Nanobody variants against the MTTase N-terminal domain of RimO

The target was the MTTase N-terminal domain of ribosomal protein uS12 methylthiotransferase RimO from Chlamydia pneumoniae.

Target sequence: NKIHFISLGCSRNLVDSEVMLGILLKAGYESTNEIEDADYLILNTCAFLKSARDEAKDYLDHLIDVKKENAKIIVTGCMTSNHKDELKPWMSHIHYLLGSGDVENILSAIESRES

Starting nanobody, numbered sequentially along the chain: QVQLVETGGGLVQPGGSLRLSCTASGYTERGVKDNWVRQAPGKGLEWLSGIYKGTGSKYYVDSVKGRFTISRDNAKNTLYLQMNSLQPDDTAVYFCARRDIPTSTGRLVDYWGQGTQVTVSS

Computed backbone of the complex, before any changes:
């Protein structure tokens, strides 16, 4: 199974994404640089500014449009905690919402049957 | 290269309606979000409305909600703005803008049209 991370916002989110990636690689998942090749797409969001929330929405809609039909999207980071209501138009396309700072739970999020 | 061309502007009386069109050409990417933006005389740019390609979700600035309707025909690669109940303060140059994430870079880029003039005057 192949994974692709999109890490938005500040360097803290990048560190969290690197931790999550390490957990998944240790569990036997493979990384890919191509959205269309991924079985799991992890979008790590920043919600501090409206522009950051708009960027997260832009990337989320893009993933939905270009991903493999059966690929699963996980959304994590600040938007899942503080601005979840803004994700409502995309909610039916999101496999799992992983809370900000819950990086250790990424493996169970990917393997969840439902969010 | 992406080229966006707006049409449908013109002179209309207060209370009137116009439908703007924006056709995109010369590109291999499908776009992520299409937007309408306007610039009134002597003013800055004002974002009005956007529509997402993937979900079709629509957003409006409060001042145009209920009066303007954004829509998109994906087969024709054409963006529309139906403007009703126009007032003199809607007078502006109206631009379409496409936000894209090219597969080659993975980063946001914006393309702009040349604009079309809308004048609301008796």
């Amino acid at each position: 199974n192949k994974i692709h991370f999109i890490s938005l916002g500040c360097s803290r989110n990048l560190v969290d994404s690197e931790v999550m990636l390490g957990i998944l690689l240790k569990a036997g998942y493979e990384s890919t640089n191509e959205i269309e090749d991924a079985d799991y797409l992890i979008l790590n969001t920043c919600a501090f500014l409206k522009s950051a929330r708009d960027e997260a929405k832009d990337y989320l809609d893009h993933l939905i449009d270009v991903k493999k039909e059966n690929a699963k999207i996980i959304v994590t980071g600040c938007m899942t905690s503080n601005h979840k209501d803004e994700l409502k138009p995309w909610m039916s396309h999101i496999h799992y919402l992983l809370g900000s700072g819950d990086v250790e739970n990424i493996l169970s999020a990917i393997e969840s049957r439902e969010s | 290269q992406v080229q966006l061309v707006e049409t449908g502007g013109g002179l209309v009386q207060p209370g009137g309606s116009l439908r703007l069109s924006c056709t995109a050409s010369g590109y291999t990417e499908r776009g992520v979000k299409d937007n309408w933006v306007r610039q009134a005389p002597g003013k800055g740019l004002e974002w009005l409305s956007g529509i997402y390609k993937g979900t079709g979700s629509k957003y409006y600035v409060d001042s145009v909600k209920g009066r303007f309707t954004i829509s998109r025909d994906n087969a024709k690669n054409t963006l529309y703005l139906q403007m009703n109940s126009l007032q003199p303060d809607d007078t502006a140059v109206y631009f379409c803008a496409r936000r894209d994430i090219p597969t080659s870079t993975g980063r946001l880029v914006d393309y702009w049209g040349q604009g079309t003039q809308v004048t609301v005057s008796s």

None of these binders was made or assayed; all structures and binding effects were predicted.

Relative to the starting binder, p.Arg30Thr/p.Thr103Arg strengthened the predicted association. In CDR1, position 30 traded a salt bridge with target Asp65 for packing against target Val66. In CDR3, Thr103 had lacked a steady partner, whereas Arg103 formed salt bridges with target Glu34 and Glu36. Reaching this acidic pair plausibly outweighed the lost bridge, although neither mutation was tried alone. This variant became the incumbent, the best design so far and the base for further mutations.

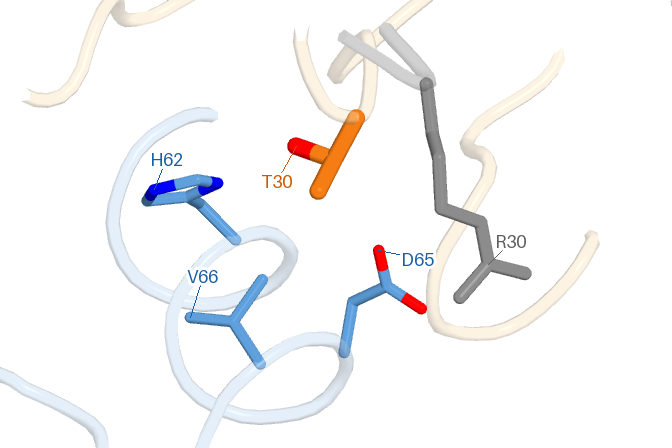
The p.Arg30Thr site, with the old side chain gray, the new one orange, and target His62, Asp65 and Val66 blue. Each close-up shows one of several predicted models, with close polar atoms joined by dashes; the text follows the consensus of the predictions, so the two can differ.

For p.Thr30Phe/p.Gly31Asn, the predicted binding verdict was strongly unfavorable. Binder Thr30 had rested on target Val66, and binder Gly31 had grazed target Asp65. The variant could not be placed reliably, so crowding by the two larger residues was only a possible explanation.

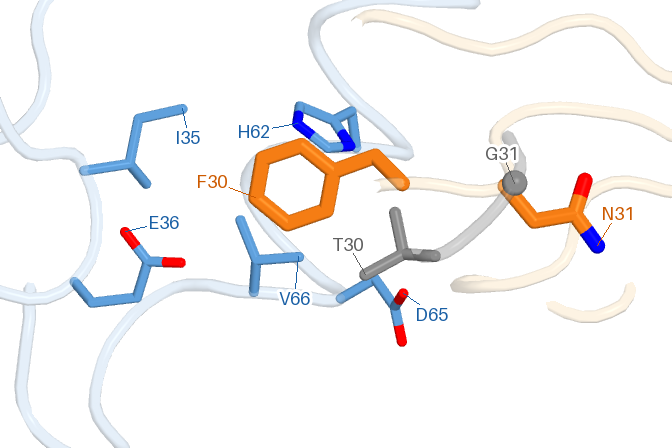
The p.Thr30Phe/p.Gly31Asn variant overlaid on the earlier pose, with target Ile35, Glu36, His62, Asp65 and Val66.

Computationally, the binder carrying p.Arg107Phe bound less well than the incumbent. Arginine and phenylalanine at this CDR3 position both only brushed target Tyr59, so the contacts did not explain the loss.

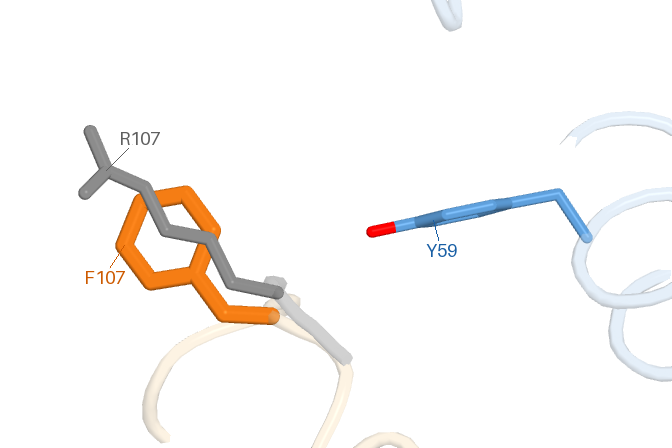
The p.Arg107Phe site beside target Tyr59.

Relative to the incumbent, p.Ile101Asn greatly weakened the modelled association. Ile101 in CDR3 had packed against target Tyr59 and His62, and no dependable pose emerged with asparagine. A smaller, polar amide was probably a poor substitute for a hydrocarbon surface against those rings.

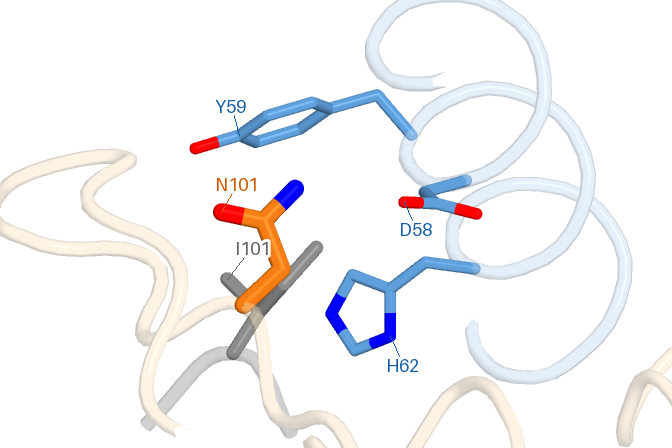
The p.Ile101Asn variant overlaid on the earlier pose, with target Asp58, Tyr59 and His62.

For p.Thr55Tyr, the computed verdict was strongly unfavorable. Thr55 in CDR2 had hydrogen-bonded to target Asp61 through both backbone and side chain. The variant's position on the target was uncertain, perhaps because the site had no room for an aromatic ring.

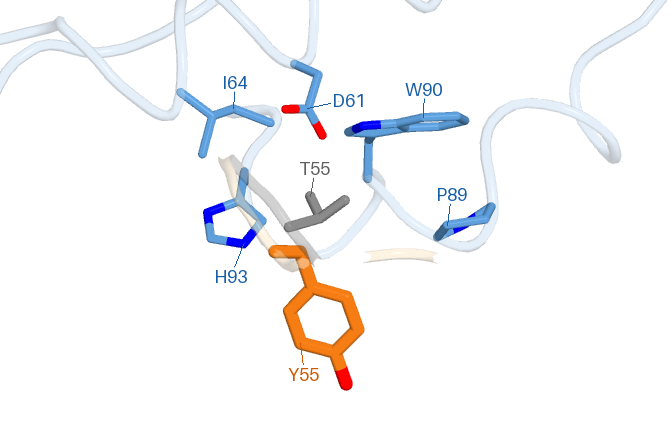
The p.Thr55Tyr variant overlaid on the earlier pose, with target Asp61, Ile64, Pro89, Trp90 and His93.

The binder carrying p.Tyr52Asp/p.Gly54Leu was predicted to bind far less well than the incumbent. Tyr52 in CDR2 had lain against target Lys57, Asp58, Asp61 and Trp90, with a hydrogen bond to Asp58, while the backbone of binder Gly54 had bonded to target Asp61. No reliable complex was obtained. Replacing the ring with a carboxylate beside two target aspartates was a likely liability, but its effect could not be separated from the leucine's.

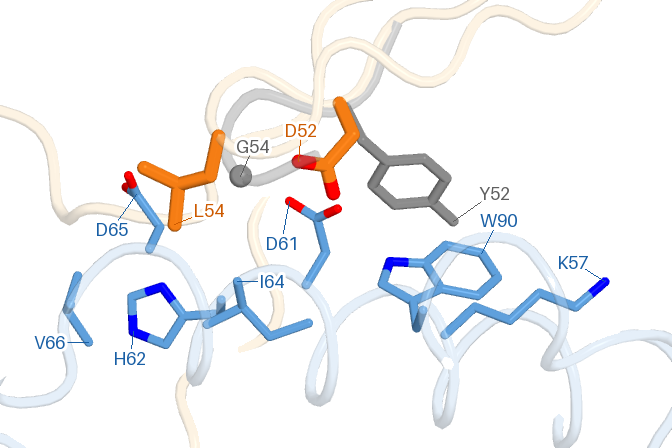
The p.Tyr52Asp/p.Gly54Leu variant overlaid on the earlier pose, with nearby target residues including Lys57, Asp61, Ile64 and Trp90.

Relative to the incumbent, p.Gly54Val greatly strengthened the predicted association. Valine kept the backbone hydrogen bond to target Asp61 and added packing against target Asp61, Ile64 and Asp65. Binder Thr55 lost its side-chain bond to target Asp61, but it and binder Ser57 now met target Pro89, and binder Leu108 reached target Asp58. A compact hydrophobic group apparently covered helix surface that glycine had left bare. This variant became the incumbent.

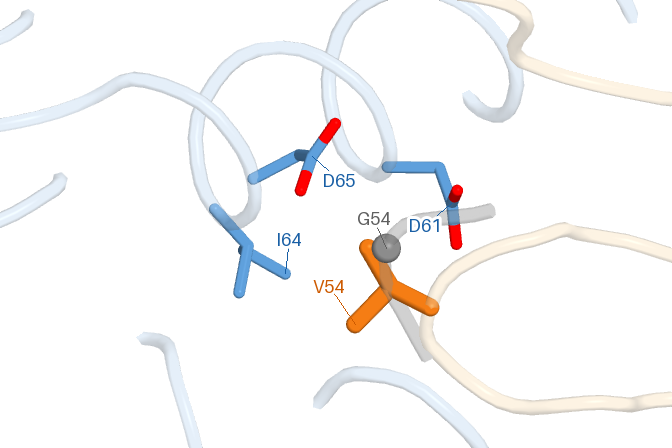
The p.Gly54Val site with target Asp61, Ile64 and Asp65.

For p.Tyr52Asn, the modelled binding verdict was strongly unfavorable. With the tyrosine gone, the binder had no convincing placement. Asparagine is neutral and can form hydrogen bonds, which suggested that polarity alone could not replace the ring's reach and broad packing across target Lys57, Asp58, Asp61 and Trp90.

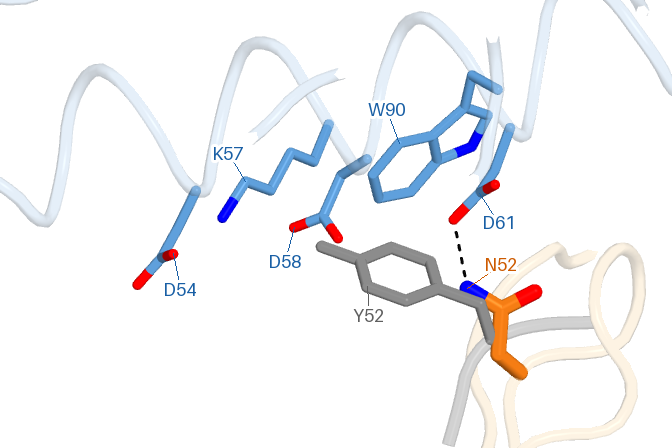
The p.Tyr52Asn site with target Asp54, Lys57, Asp58, Asp61 and Trp90.

Computationally, the binder carrying p.Thr55Asn/p.Arg107Glu bound less well than the incumbent. Binder residue 55 stayed against target Pro89 and Trp90 but exchanged its backbone hydrogen bond to target Asp61 for a bond to the Pro89 backbone. Binder residue 107 still only skimmed target Tyr59. Elsewhere, binder Val32 gained contact with target Asp61, and binder Leu108 left target Asp58. Either the exchanged bond or added negative charge near an acidic surface could have been responsible.

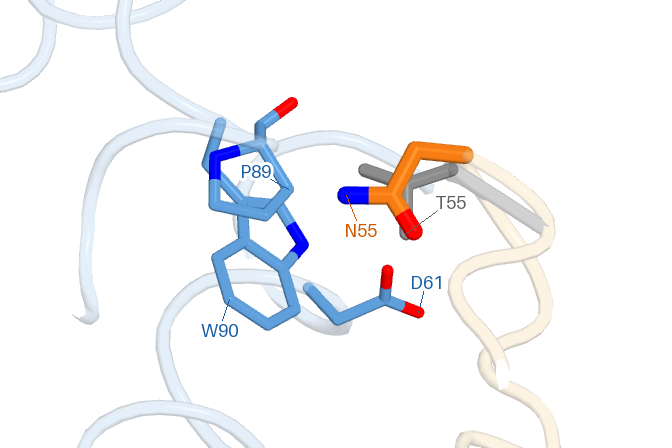
The p.Thr55Asn site with target Asp61, Pro89 and Trp90.

Relative to the incumbent, p.Thr30Arg/p.Thr55Ala strengthened the computed association. Binder Thr30 had by then been resting on target His62, and the restored arginine found no steady partner. Binder Ala55 kept threonine's backbone bond to target Asp61 and its packing against target Pro89 and Trp90. Shedding a hydroxyl that no longer bonded to the target may have helped, as may the extra positive charge, but the contacts did not settle this. Both mutations were carried forward.

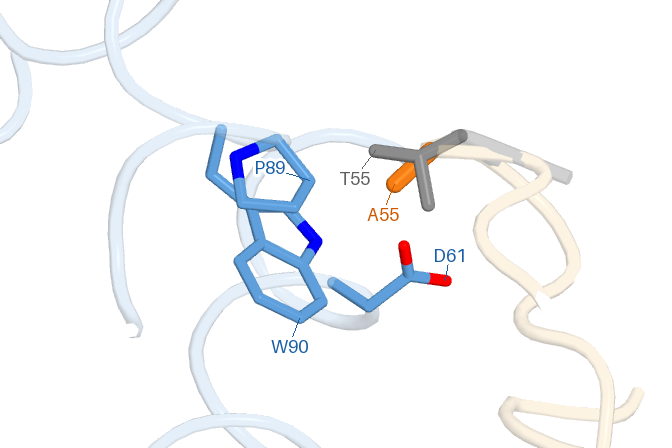
The p.Thr55Ala site with target Asp61, Pro89 and Trp90.

For p.Gly31Pro, the predicted verdict was strongly unfavorable. Glycine's glancing contact with target Asp65 disappeared, and binder Arg103 lost both salt bridges to target Glu34 and Glu36. Proline restricts the backbone, so it may have reshaped CDR1 and disturbed the seating of CDR3.

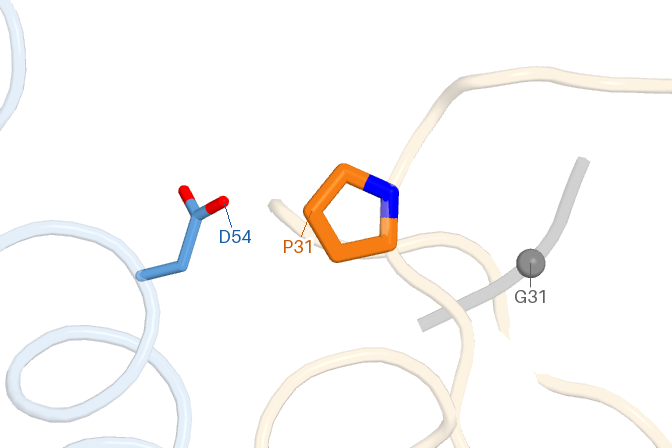
The p.Gly31Pro site with target Asp54, the old binder overlaid on the new pose.

The binder carrying p.Arg99Asp was computed to bind far less well than the incumbent. Arg99 in CDR3 had formed a salt bridge with target Asp58, whereas aspartate held no steady contact. The pose shifted, and binder Arg103 lost its bridge to target Glu34. Turning an attraction into a repulsion was the likely cause.

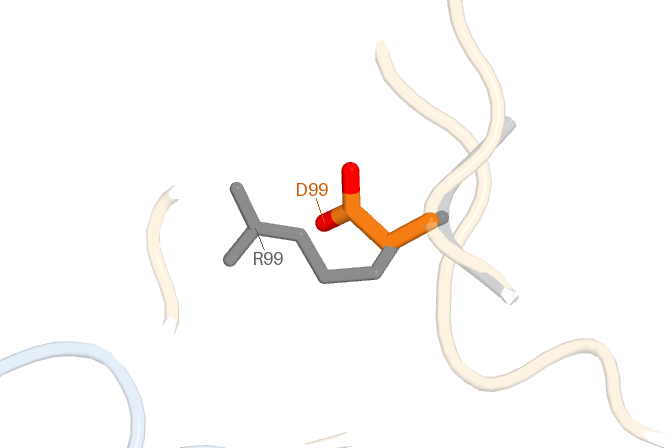
The p.Arg99Asp site, the old binder overlaid on the new pose, with no target residue near enough to draw.

Relative to the incumbent, p.Val54His/p.Ala55Ile greatly weakened the predicted association. Both positions kept their backbone bonds to target Asp61, and isoleucine still met target Pro89 and Trp90, but histidine lacked valine's packing against Asp61. Neighboring binder Lys53 lost its backbone bond to target Asp61, along with its packing and salt bridge with target Asp65. Extra bulk at either position may have pushed that part of CDR2 off the helix.

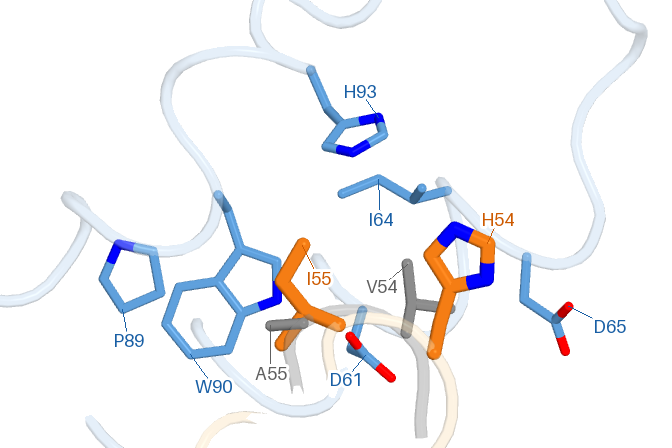
The p.Val54His/p.Ala55Ile sites with target Asp61, Ile64, Asp65, Pro89, Trp90 and His93.

For p.Ser57Asp/p.Arg103Asn, the computed binding verdict was strongly unfavorable. Binder residue 57 stayed against target Pro89, but binder Asn103 merely grazed target His62 in place of the bridges to target Glu34 and Glu36. Binder Leu108 also lost contact with target Asp58. The missing bridges offered the simplest explanation, although both mutations made the binder more negative against an acidic site.

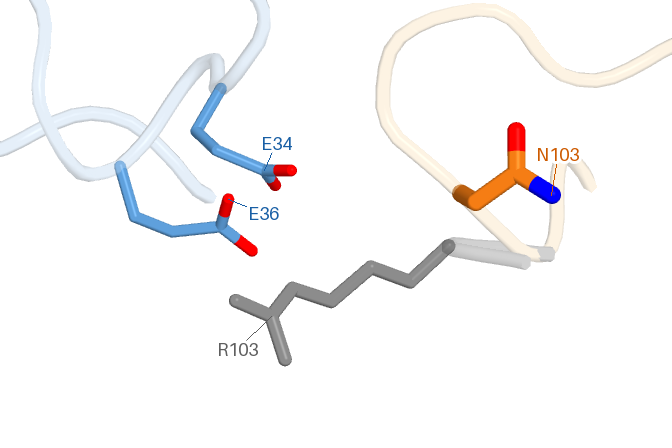
The p.Arg103Asn site with target Glu34 and Glu36.

Computationally, the binder carrying p.Arg99Tyr/p.Leu108Pro bound much less well than the incumbent. Tyrosine packed against target Asp58 but could not replace the salt bridge. Leucine had covered target Glu55, Asp58 and Tyr59, whereas proline scarcely reached Tyr59. Binder Gly106 lost its backbone bond to target Tyr59, and binder Arg103 lost target Glu34 while gaining target Val66. These scattered changes suggested a distorted CDR3, with neither mutation isolated as the cause.

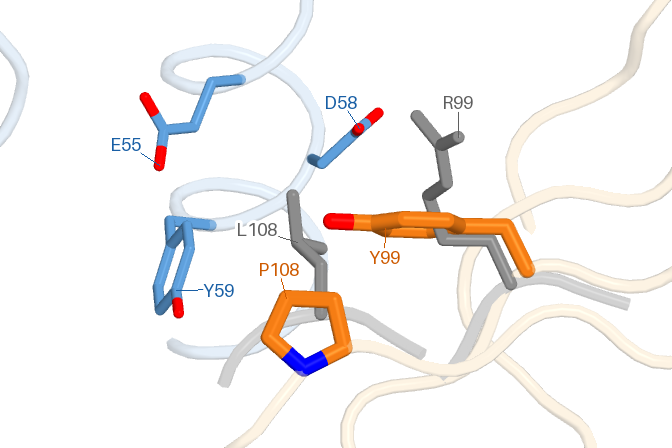
The p.Arg99Tyr/p.Leu108Pro sites with target Glu55, Asp58 and Tyr59.

Relative to the incumbent, p.Val32Tyr/p.Ile101Tyr sharply weakened the modelled association. Val32 in CDR1 had packed against target Asp58 and His62, and binder Ile101 against target Tyr59 and His62. The variant yielded no trustworthy pose, possibly because one or both rings overfilled the space around that histidine.

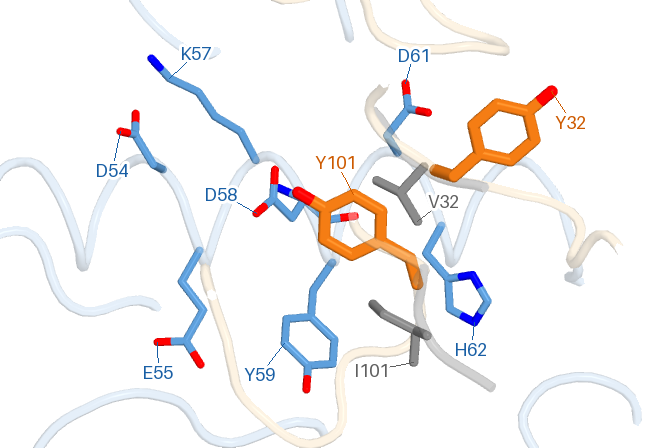
The p.Val32Tyr/p.Ile101Tyr variant overlaid on the earlier pose, with target residues including Asp58, Tyr59 and His62.

For p.Val54Lys/p.Ile101His, the predicted verdict was strongly unfavorable. Valine had covered target Asp61, Ile64 and Asp65, and isoleucine target Tyr59 and His62. Although lysine might have complemented the aspartates, the variant could not be positioned with confidence. Losing branched hydrophobic packing at one or both sites was a plausible reason.

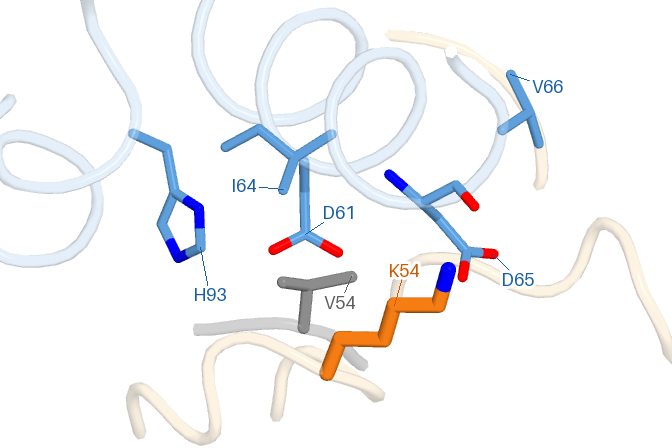
The p.Val54Lys site overlaid on the earlier pose, with target Asp61, Ile64, Asp65, Val66 and His93.

The best design overall was p.Gly54Val/p.Thr55Ala/p.Thr103Arg, with binder position 30 back at its original arginine. It had a confidently modelled interface and was predicted to bind far better than the start.

Its sequence: QVQLVETGGGLVQPGGSLRLSCTASGYTERGVKDNWVRQAPGKGLEWLSGIYKVAGSKYYVDSVKGRFTISRDNAKNTLYLQMNSLQPDDTAVYFCARRDIPRSTGRLVDYWGQGTQVTVSS

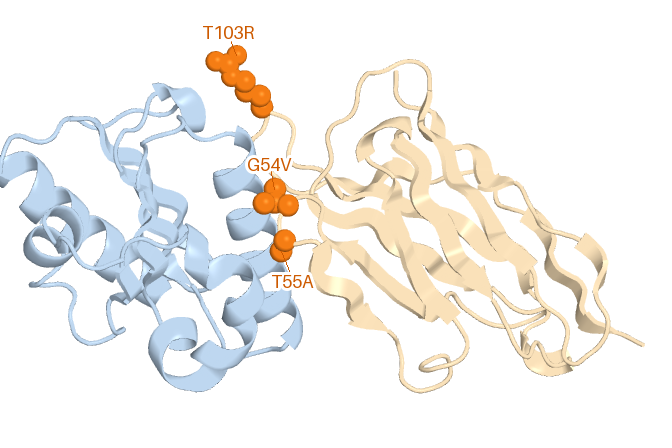
The whole final complex, with the target pale blue, the binder pale orange, and side chains differing from the start as orange spheres.

Overall, the predictions favored a binder that met this acidic surface with positive charges and closely fitted packing. Binder Lys53, Arg99 and Arg103 paired with target Asp65, Asp58 and the Glu34/Glu36 pair, respectively. In CDR2, the preferred residues were tyrosine at 52, a compact hydrophobic valine at 54 and a small residue such as alanine at 55, with the backbone of 53 to 55 bonded to target Asp61. Aliphatic binder residues Val32, Ile101 and Leu108 covered the target helix around Asp58, Tyr59 and His62, supported by the backbone bond from binder Gly106 to target Tyr59.

Single mutations in the binder argued against asparagine at 52 or 101, a large ring at 55, an acid at 99, proline at 31 and, less strongly, phenylalanine at 107. Paired mutations suggested, with less certainty, avoiding added negative charge, proline at 108, and side chains larger than valine at 32 or 54.